# Nanobody mutations against a Paenibacillus STAS-like domain-containing protein

The target is a STAS-like domain-containing protein from Paenibacillus.

Target sequence: MEIKIQNIVGDNCITREDGQKVYELIFPLLQRKDVVTLDFNNIGVFTSPFLNSAIGPLFKDFSREELREQLLFVNINSVGKSLMKIVIENSSRYYSDEKFRKVHDDILSENEDDGEEN

Starting nanobody, numbered sequentially rather than by an antibody scheme: QVQLQESGGGLVQAGGSLRLSCAASGNIDSIIAMGWYRQAPGKERELVASINSGGNTDYADSVKGRFTISRDNAKNTVYLQMNSLKPEDTAVYYCAAWVFDPVPGSPDTYRLGKYWGQGTQVTVSS

The predicted pose of the binder on its target:
């Protein structure tokens, strides 16, 4: 499932309200185990309020492993990447304690410096 | 792609200390957090300590007050200072890094990812 962010919020990812629109669109798709691709083509500006509203709350209901498998980001510019890293780090801090403790046994036997490919 | 190299494990008597190091190399700009996990025989791997890019730390209850995680940004290295070691701390200790990284074979596609080191054995004798 590909979602073109420009069609939802316009040319810029700025407001908490617009972030919530994106969150509400993708949440039920993730619940259905769909792979969701967020396409940021033609997005010029990113803000922390937008990304915190769009992506942050997903960490309350989905594990890092689920999001790694189901949530993809394409055409995100360098500023958006940098802000996304901060949002992911801050949002996952509390929930990462529970999810980190449940690591697949297979990771060690795979021995690919992480048990998974990039 | 991120590579993690642990060092500093070994055999130590109860009450002793060890310092683990984990050096990150490769695409280190993609790293959003680093930490230490451990796995004792027959048990699940568990979080021991983590540190994010802002310096915020988190610890498992079983190690609070005894272990300290720290980071040297210039060397892209995290450290785990382990004091007052107990036989229960015996495990393989793994460095981990969370990243926001390209999917292999698709350089324009990003996702949440994680890398592990190979692990270093810590054995605490009574």
């Amino acid at each position: 499932m590909e979602i073109k962010i420009q069609n939802i919020v316009g040319d810029n990812c700025i407001t908490r309200e617009d972030g919530q629109k994106v969150y509400e669109l993708i949440f039920p798709l993730l619940q259905r185990k769909d792979v969701v691709t967020l396409d940021f083509n033609n997005i010029g500006v990113f803000t922390s309020p937008f990304l915190n509203s769009a992506i942050g709350p997903l960490f309350k209901d989905f594990s890092r492993e689920e999001l790694r498998e189901q949530l993809l980001f394409v055409n995100i510019n360098s500023v958006g990447k940098s802000l996304m890293k901060i949002v992911i780090e801050n949002s996952s801090r509390y929930y990462s304690d529970e999810k980190f403790r449940k690591v697949h046994d297979d990771i060690l036997s795979e021995n690919e410096d992480d048990g998974e490919e990039n | 792609q991120v590579q993690l190299q642990e060092s500093g494990g070994g055999l130590v008597q109860a009450g002793g200390s060890l310092r683990l190091s984990c050096a990150a190399s490769g695409n280190i700009d993609s790293i959003i957090a680093m930490g230490w996990y451990r796995q004792a025989p027959g048990k699940e791997r568990e979080l021991v300590a983590s540190i994010n890019s802002g310096g915020n730390t988190d610890y498992a209850d079983s190690v609070k007050g005894r272990f300290t995680i720290s980071r040297d940004n210039a060397k892209n290295t995290v450290y785990l200072q382990m004091n007052s070691l107990k036989p229960e701390d015996t495990a393989v200790y793994y460095c981990a890094a969370w990243v926001f990284d390209p999917v292999p074979g698709s350089p324009d596609t990003y996702r949440l990812g994680k890398y592990w080191g190979q692990g270093t054995q810590v054995t605490v004798s009574s």

All structures and binding outcomes here are computed predictions, not measurements.

## N52S/F100G/V103L

In the binder, Phe100 of CDR3 rests against the target's Phe73, Met84, Lys85 and Ile88, Asn52 grazes target Arg93, and Val103 has no stable contact. What follows when they become glycine, serine and leucine, respectively?

Predicted affinity is far lower than for the starting design, and no reliable pose emerges. Removing an aromatic ring from a largely hydrophobic patch is the likeliest cause, though the three mutations cannot be separated.

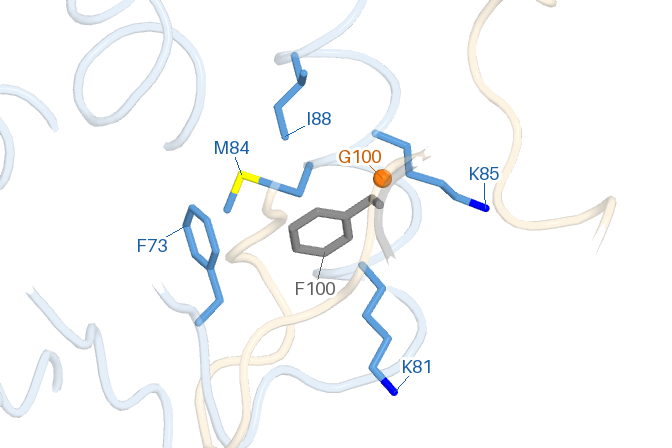
F100G is laid onto the earlier pose near target Phe73, Met84 and Ile88, with the old side chain gray, the new residue orange and target residues blue. Here and below, any dashes link polar atoms that lie close in one sampled model; the discussion ignores those that don't recur across predictions.

## P104F

The binder's Pro104 lies in CDR3 without a lasting target contact. Does phenylalanine make a difference?

Predicted affinity is about the same, so the starting design remains the current lead. The pose shifts and binder Leu112 reaches target Ile88, but the new ring finds no steady partner, which may explain its neutrality.

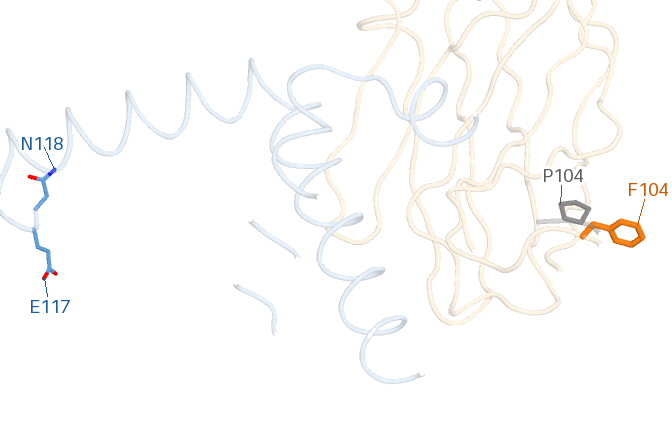
P104F is shown with target Glu117 and Asn118.

## P102D

Pro102, also in the binder's CDR3, makes no consistent contact with the target. How does a negative charge fare here?

There is essentially no predicted change. Binder Tyr110 meets target Ile76 in a shifted pose, while Asp102 stays unengaged, so its charge probably has little to act on.

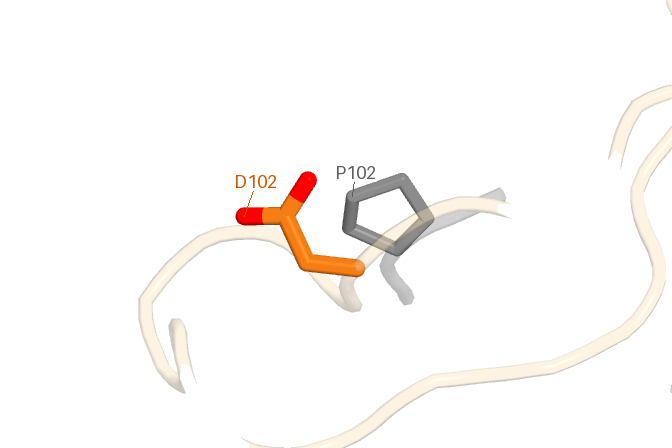
P102D is shown with no target residue near enough to draw.

## Y110V

Binder Tyr110 in CDR3 forms a backbone-to-backbone hydrogen bond with Phe73 on a target strand, and it both touches and hydrogen-bonds to target Lys81. What does valine do in its place?

The result is a predicted loss. Val110 keeps the backbone bond and contacts Phe73, and the pose shifts to bring binder Leu112 against target Ile88. Both interactions with Lys81 vanish, however, suggesting that tyrosine's reach and hydroxyl group are useful.

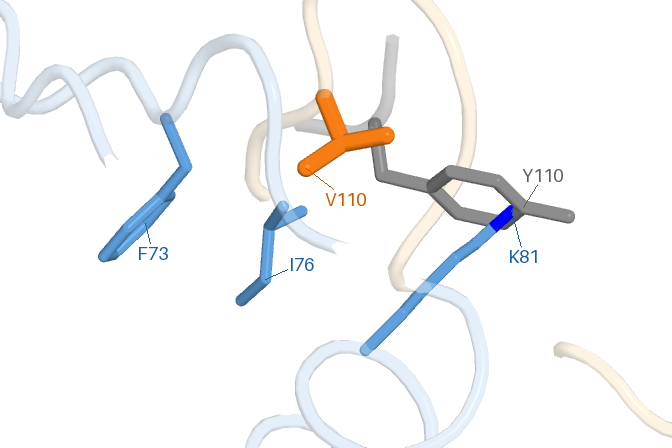
Y110V is shown near target Phe73, Ile76 and Lys81, with the old binder laid onto the new pose.

## F100W/P104L

This variant enlarges binder Phe100, which sits on target Phe73, Met84, Lys85 and Ile88, and replaces the unengaged Pro104 with leucine. Which way does the prediction go?

Predicted affinity stays roughly level, and the current lead is unchanged. Trp100 covers the same residues and adds a hydrogen bond to the backbone of target Lys81. As the pose shifts, binder Arg111 bonds to the backbone of target Arg68, but binder Tyr110 loses its hydrogen bond to Lys81. These changes may offset one another.

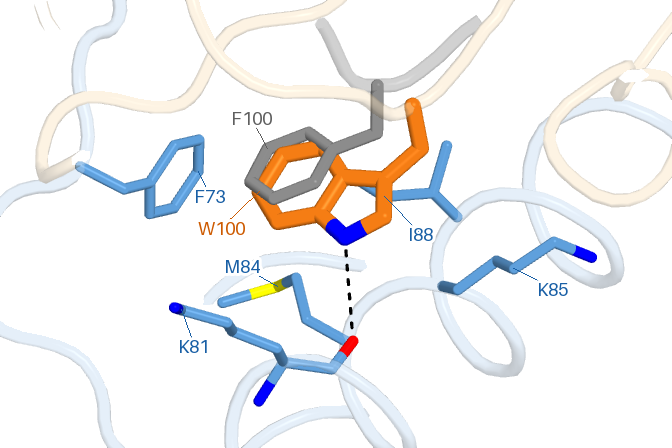
F100W is shown among target Phe73, Lys81, Met84, Lys85 and Ile88.

## F100Y/R111K

Binder Phe100 acquires a hydroxyl group at the same patch. Binder Arg111, which lies against target Leu72 and the like-charged Arg68, becomes lysine. What comes of these two conservative mutations?

They bring a large predicted loss, and the variant cannot be placed on the target with confidence. The hydroxyl may be costly to bury, or lysine may pack less well than arginine's flat tip, but there are no contacts to settle the matter.

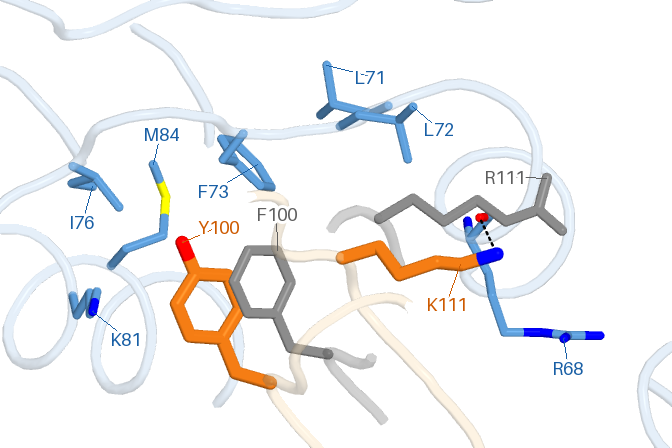
F100Y/R111K is shown with target residues including Arg68, Leu72, Phe73 and Met84.

## D58Q/L112V

The binder's Asp58 in CDR2 has no regular partner, while its Leu112 in CDR3 touches target Phe59, Arg64 and Arg68. What happens with a neutral glutamine at 58 and a smaller valine at 112?

Predicted affinity is higher, and this variant becomes the current lead. Gln58 lies against target Arg93. Val112 contacts target Phe59, Leu67 and Ile88, and its backbone hydrogen-bonds to Arg68. In the shifted pose, Arg68 also gains a salt bridge with binder Asp101 and a hydrogen bond with binder Tyr115. Valine may let CDR3 settle around this arginine, although either mutation could contribute.

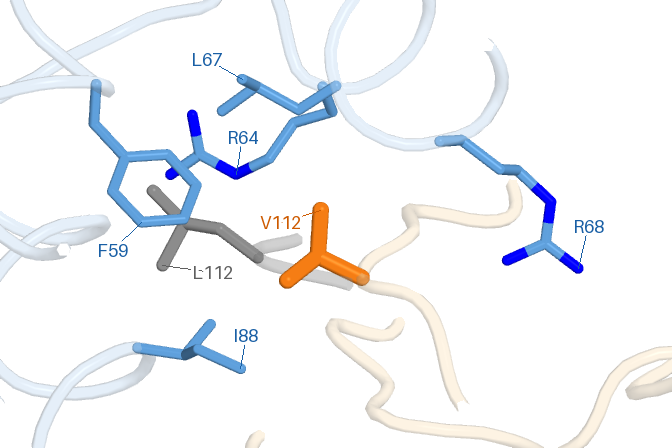
L112V is shown with target Phe59, Arg64, Leu67, Arg68 and Ile88.

## D108A/Y115R

In the current lead's CDR3, Asp108 pairs backbone to backbone with target Asn75, and Tyr115 hydrogen-bonds to target Arg68. How do alanine and arginine compare?

The pair lowers predicted affinity. Ala108 only brushes target Phe73, Val74 and Asn75, without the backbone bond, and Arg115 puts a positive charge beside Arg68. Lost hydrogen bonds and repulsion could both play a part.

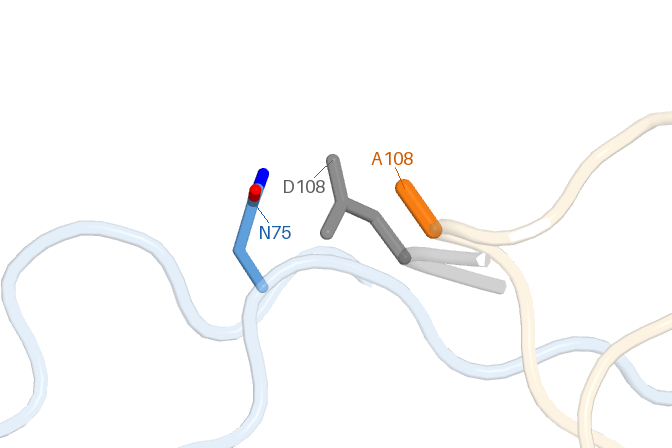
D108A is shown beside target Asn75.

## N56D/W98M/K114E

Binder Asn56 in CDR2 has no stable contact. In CDR3, Trp98 rests on target Arg64 and Ser92, and Lys114 also touches Arg64. What is the effect of aspartate, methionine and glutamate at these respective positions?

A predicted gain makes this the current lead, with all three added to D58Q/L112V. Glu114 forms a salt bridge with Arg64, Met98 contacts target Arg64, Glu89 and Ser92, and Asp56 just grazes target Arg93. The pose shifts, and binder Val112 trades target Leu67 for Arg64. The charge reversal beside Arg64 is a plausible explanation, but it is not tested alone.

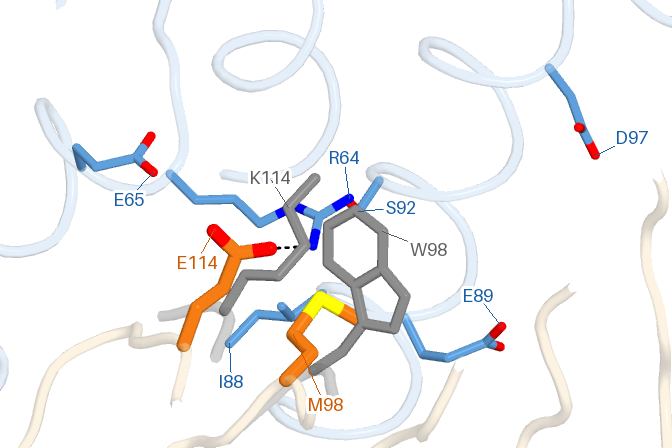
W98M/K114E is shown with target residues including Arg64, Glu89 and Ser92.

## E114D

Binder Glu114 now lies against target Arg64 and forms a salt bridge with it. Does shortening the side chain by one carbon matter?

It does: predicted affinity rises, and Asp114 joins the current lead. It keeps both interactions with Arg64, while binder Val112 regains target Leu67. The shorter acid may hold the bridge with less loss of flexibility or let the loop sit closer, though its own contacts do not explain the difference.

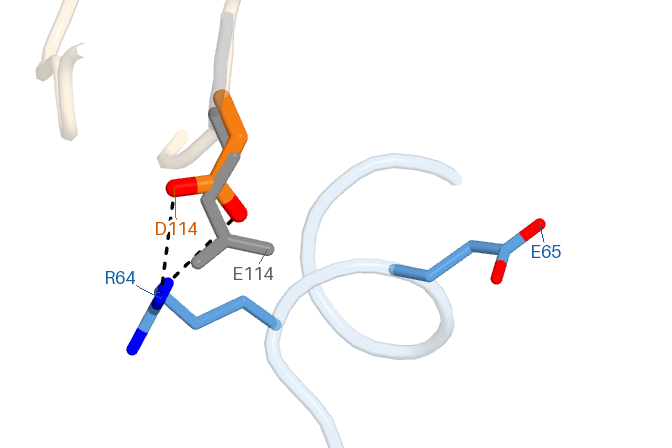
E114D is shown with target Arg64 and Glu65.

## R111A/V112P/G113L

Three neighbors in CDR3 change together. Arg111 touches target Arg68 and Leu72, and Gly113 skims Arg68. Between them, Val112 contacts target Arg64, Leu67 and Ile88 and bonds to Arg68 through its backbone. How does an alanine-proline-leucine stretch fare?

Predicted affinity falls sharply. Leu113 lies against Arg68 and Pro112 retains Leu67 and Ile88, but the backbone bond is gone and Ala111 makes only glancing contact. The binder also loses the links from Asp101 to target Arg68, Asp108 to target Asn75 and Phe100 to target Lys85. Adding proline and removing glycine both restrict a backbone, so the loop may no longer adopt the shape that fits.

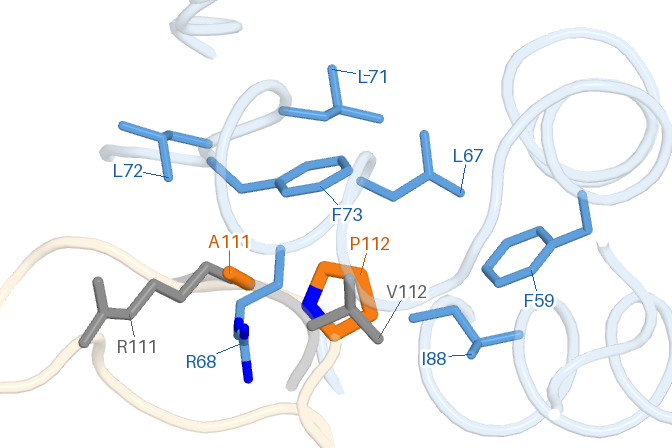
R111A/V112P is shown with target residues including Leu67, Arg68, Leu72 and Ile88.

## F100W/D108I/V112W

Tryptophans replace binder Phe100, on the patch around target Met84, and binder Val112, against target Arg64, Leu67 and Ile88. Isoleucine replaces binder Asp108, the backbone partner of target Asn75. What is the net effect?

The predicted loss is large. Both tryptophans touch more target residues, with Trp112 spreading to Phe59, Leu71 and Phe73. Yet target Arg68 loses its bonds to binder Asp101 and Tyr115, binder Asp114 packs less against Arg64, and Ile108 lacks the bond to Asn75. Since Trp100 is tolerated in an earlier variant, bulk at 112 or the change at 108 is more suspect.

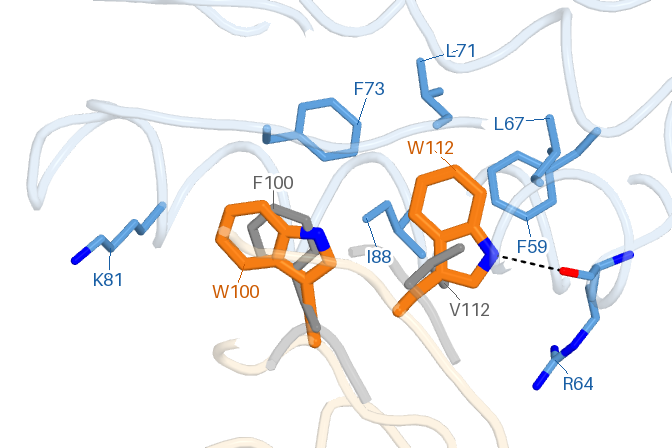
F100W/V112W is shown with target residues including Phe59, Leu67, Phe73 and Ile88.

## F100M/D114K

Binder Phe100 contacts target Phe73, Lys81, Met84, Lys85 and Ile88, while binder Asp114 pairs with target Arg64. What do methionine at 100 and lysine at 114 bring?

This variant has much lower predicted affinity. Met100 misses Phe73 and Ile88, and Lys114 sets a like charge beside Arg64, which also loses contact with binder Met98 and Val112. Thinner hydrophobic packing and repulsion probably both contribute.

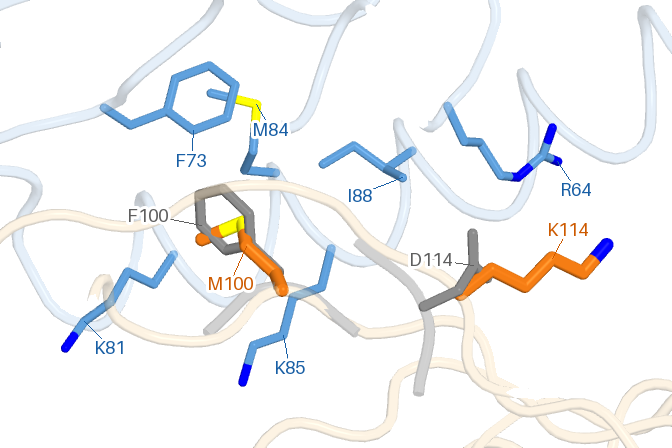
F100M/D114K is shown with target residues including Arg64, Phe73, Met84 and Ile88.

## I32F

Ile32 in the binder's CDR1 lies along a target helix at Lys85, Ile88 and Glu89. Does an aromatic ring change things?

Predicted affinity hardly moves, and the current lead keeps isoleucine. Phe32 touches the same three residues, suggesting that the site has room for a ring but offers it nothing extra.

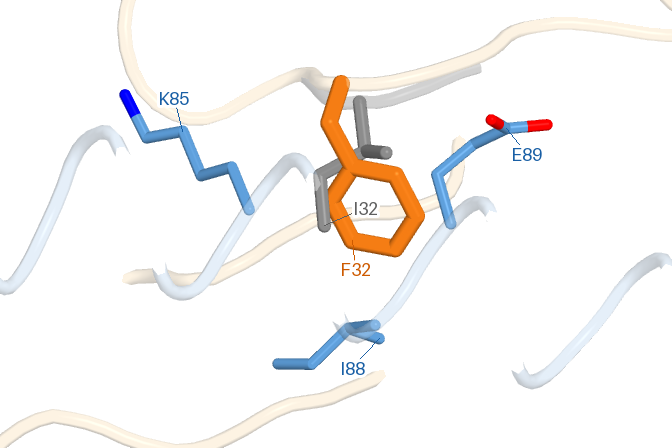
I32F is shown against target Lys85, Ile88 and Glu89.

## V112D

Binder Val112 touches target Leu67 and Ile88 as well as the positively charged Arg64, and its backbone bonds to target Arg68. How does aspartate fare in this mixed setting?

It gives a large predicted loss. Asp112 forms a salt bridge with Arg64 and still touches Ile88, and the backbone of binder Gly113 bonds to Arg64. However, the Leu67 contact and the backbone bond to Arg68 disappear, as do the binder's links from Met98 to target Ser92, Asp101 to Arg68 and Asp108 to target Asn75. A charge in this partly hydrophobic site apparently disturbs the loop more than one salt bridge can repay.

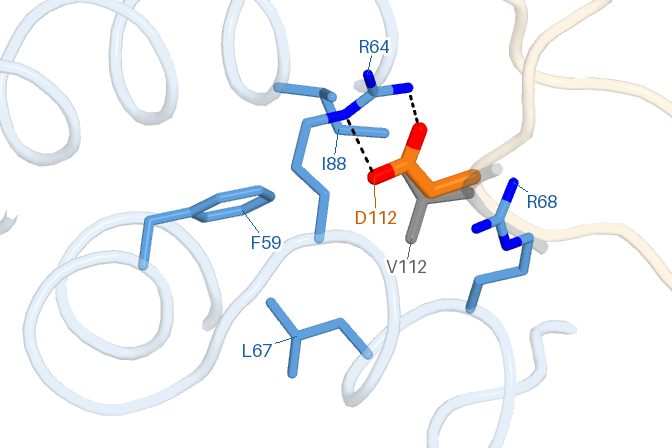
V112D is shown with target Phe59, Arg64, Leu67, Arg68 and Ile88.

## N56D/D58Q/W98M/L112V/K114D

The best design overall carries these five mutations. Its predicted affinity is far higher than that of the starting nanobody, and its interface is modelled with confidence.

Final sequence: QVQLQESGGGLVQAGGSLRLSCAASGNIDSIIAMGWYRQAPGKERELVASINSGGDTQYADSVKGRFTISRDNAKNTVYLQMNSLKPEDTAVYYCAAMVFDPVPGSPDTYRVGDYWGQGTQVTVSS

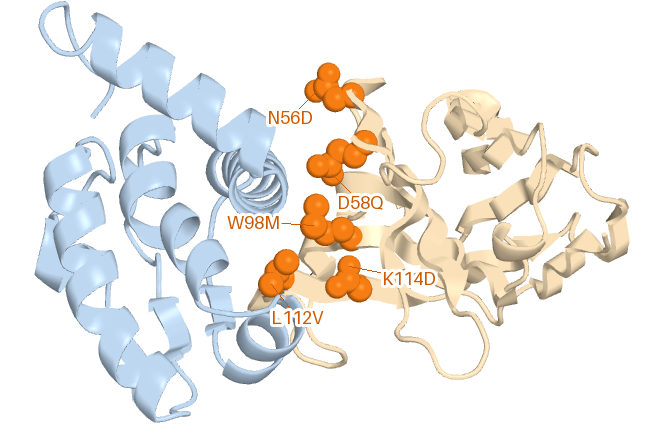
The final complex is shown with the target pale blue, the binder pale orange and the side chains that differ from the start as orange spheres.

## What this target wants from a binder

The predictions favor an interface carried mainly by CDR3. Binder position 100 suits phenylalanine, with tryptophan apparently tolerated, against target Phe73, Met84 and Ile88. Position 112 suits a compact hydrophobic residue such as valine beside target Leu67 and Ile88. Position 114 suits an acid facing target Arg64, with aspartate preferred to glutamate.

The favored designs also keep backbone bonds from binder 108 and 110 to target Asn75 and Phe73, with tyrosine at 110 reaching target Lys81. They hold target Arg68 through binder Asp101, Tyr115 and the backbone of Val112. Binder Asp56, Gln58 and Met98 accompany predicted gains, but their separate worth is unknown, and the mutations tried at 32, 102 and 104 make little difference.

The predictions argue against aspartate at 112 and valine at 110. Less certainly, because the evidence comes from combined mutations, they disfavor glycine, methionine or tyrosine at 100, proline or tryptophan at 112, positive charges at 114 or 115, and replacing Asp108, Arg111 or Gly113. Extra contacts at one position bring no predicted benefit in the variants that break the bonds around target Arg68 and Asn75.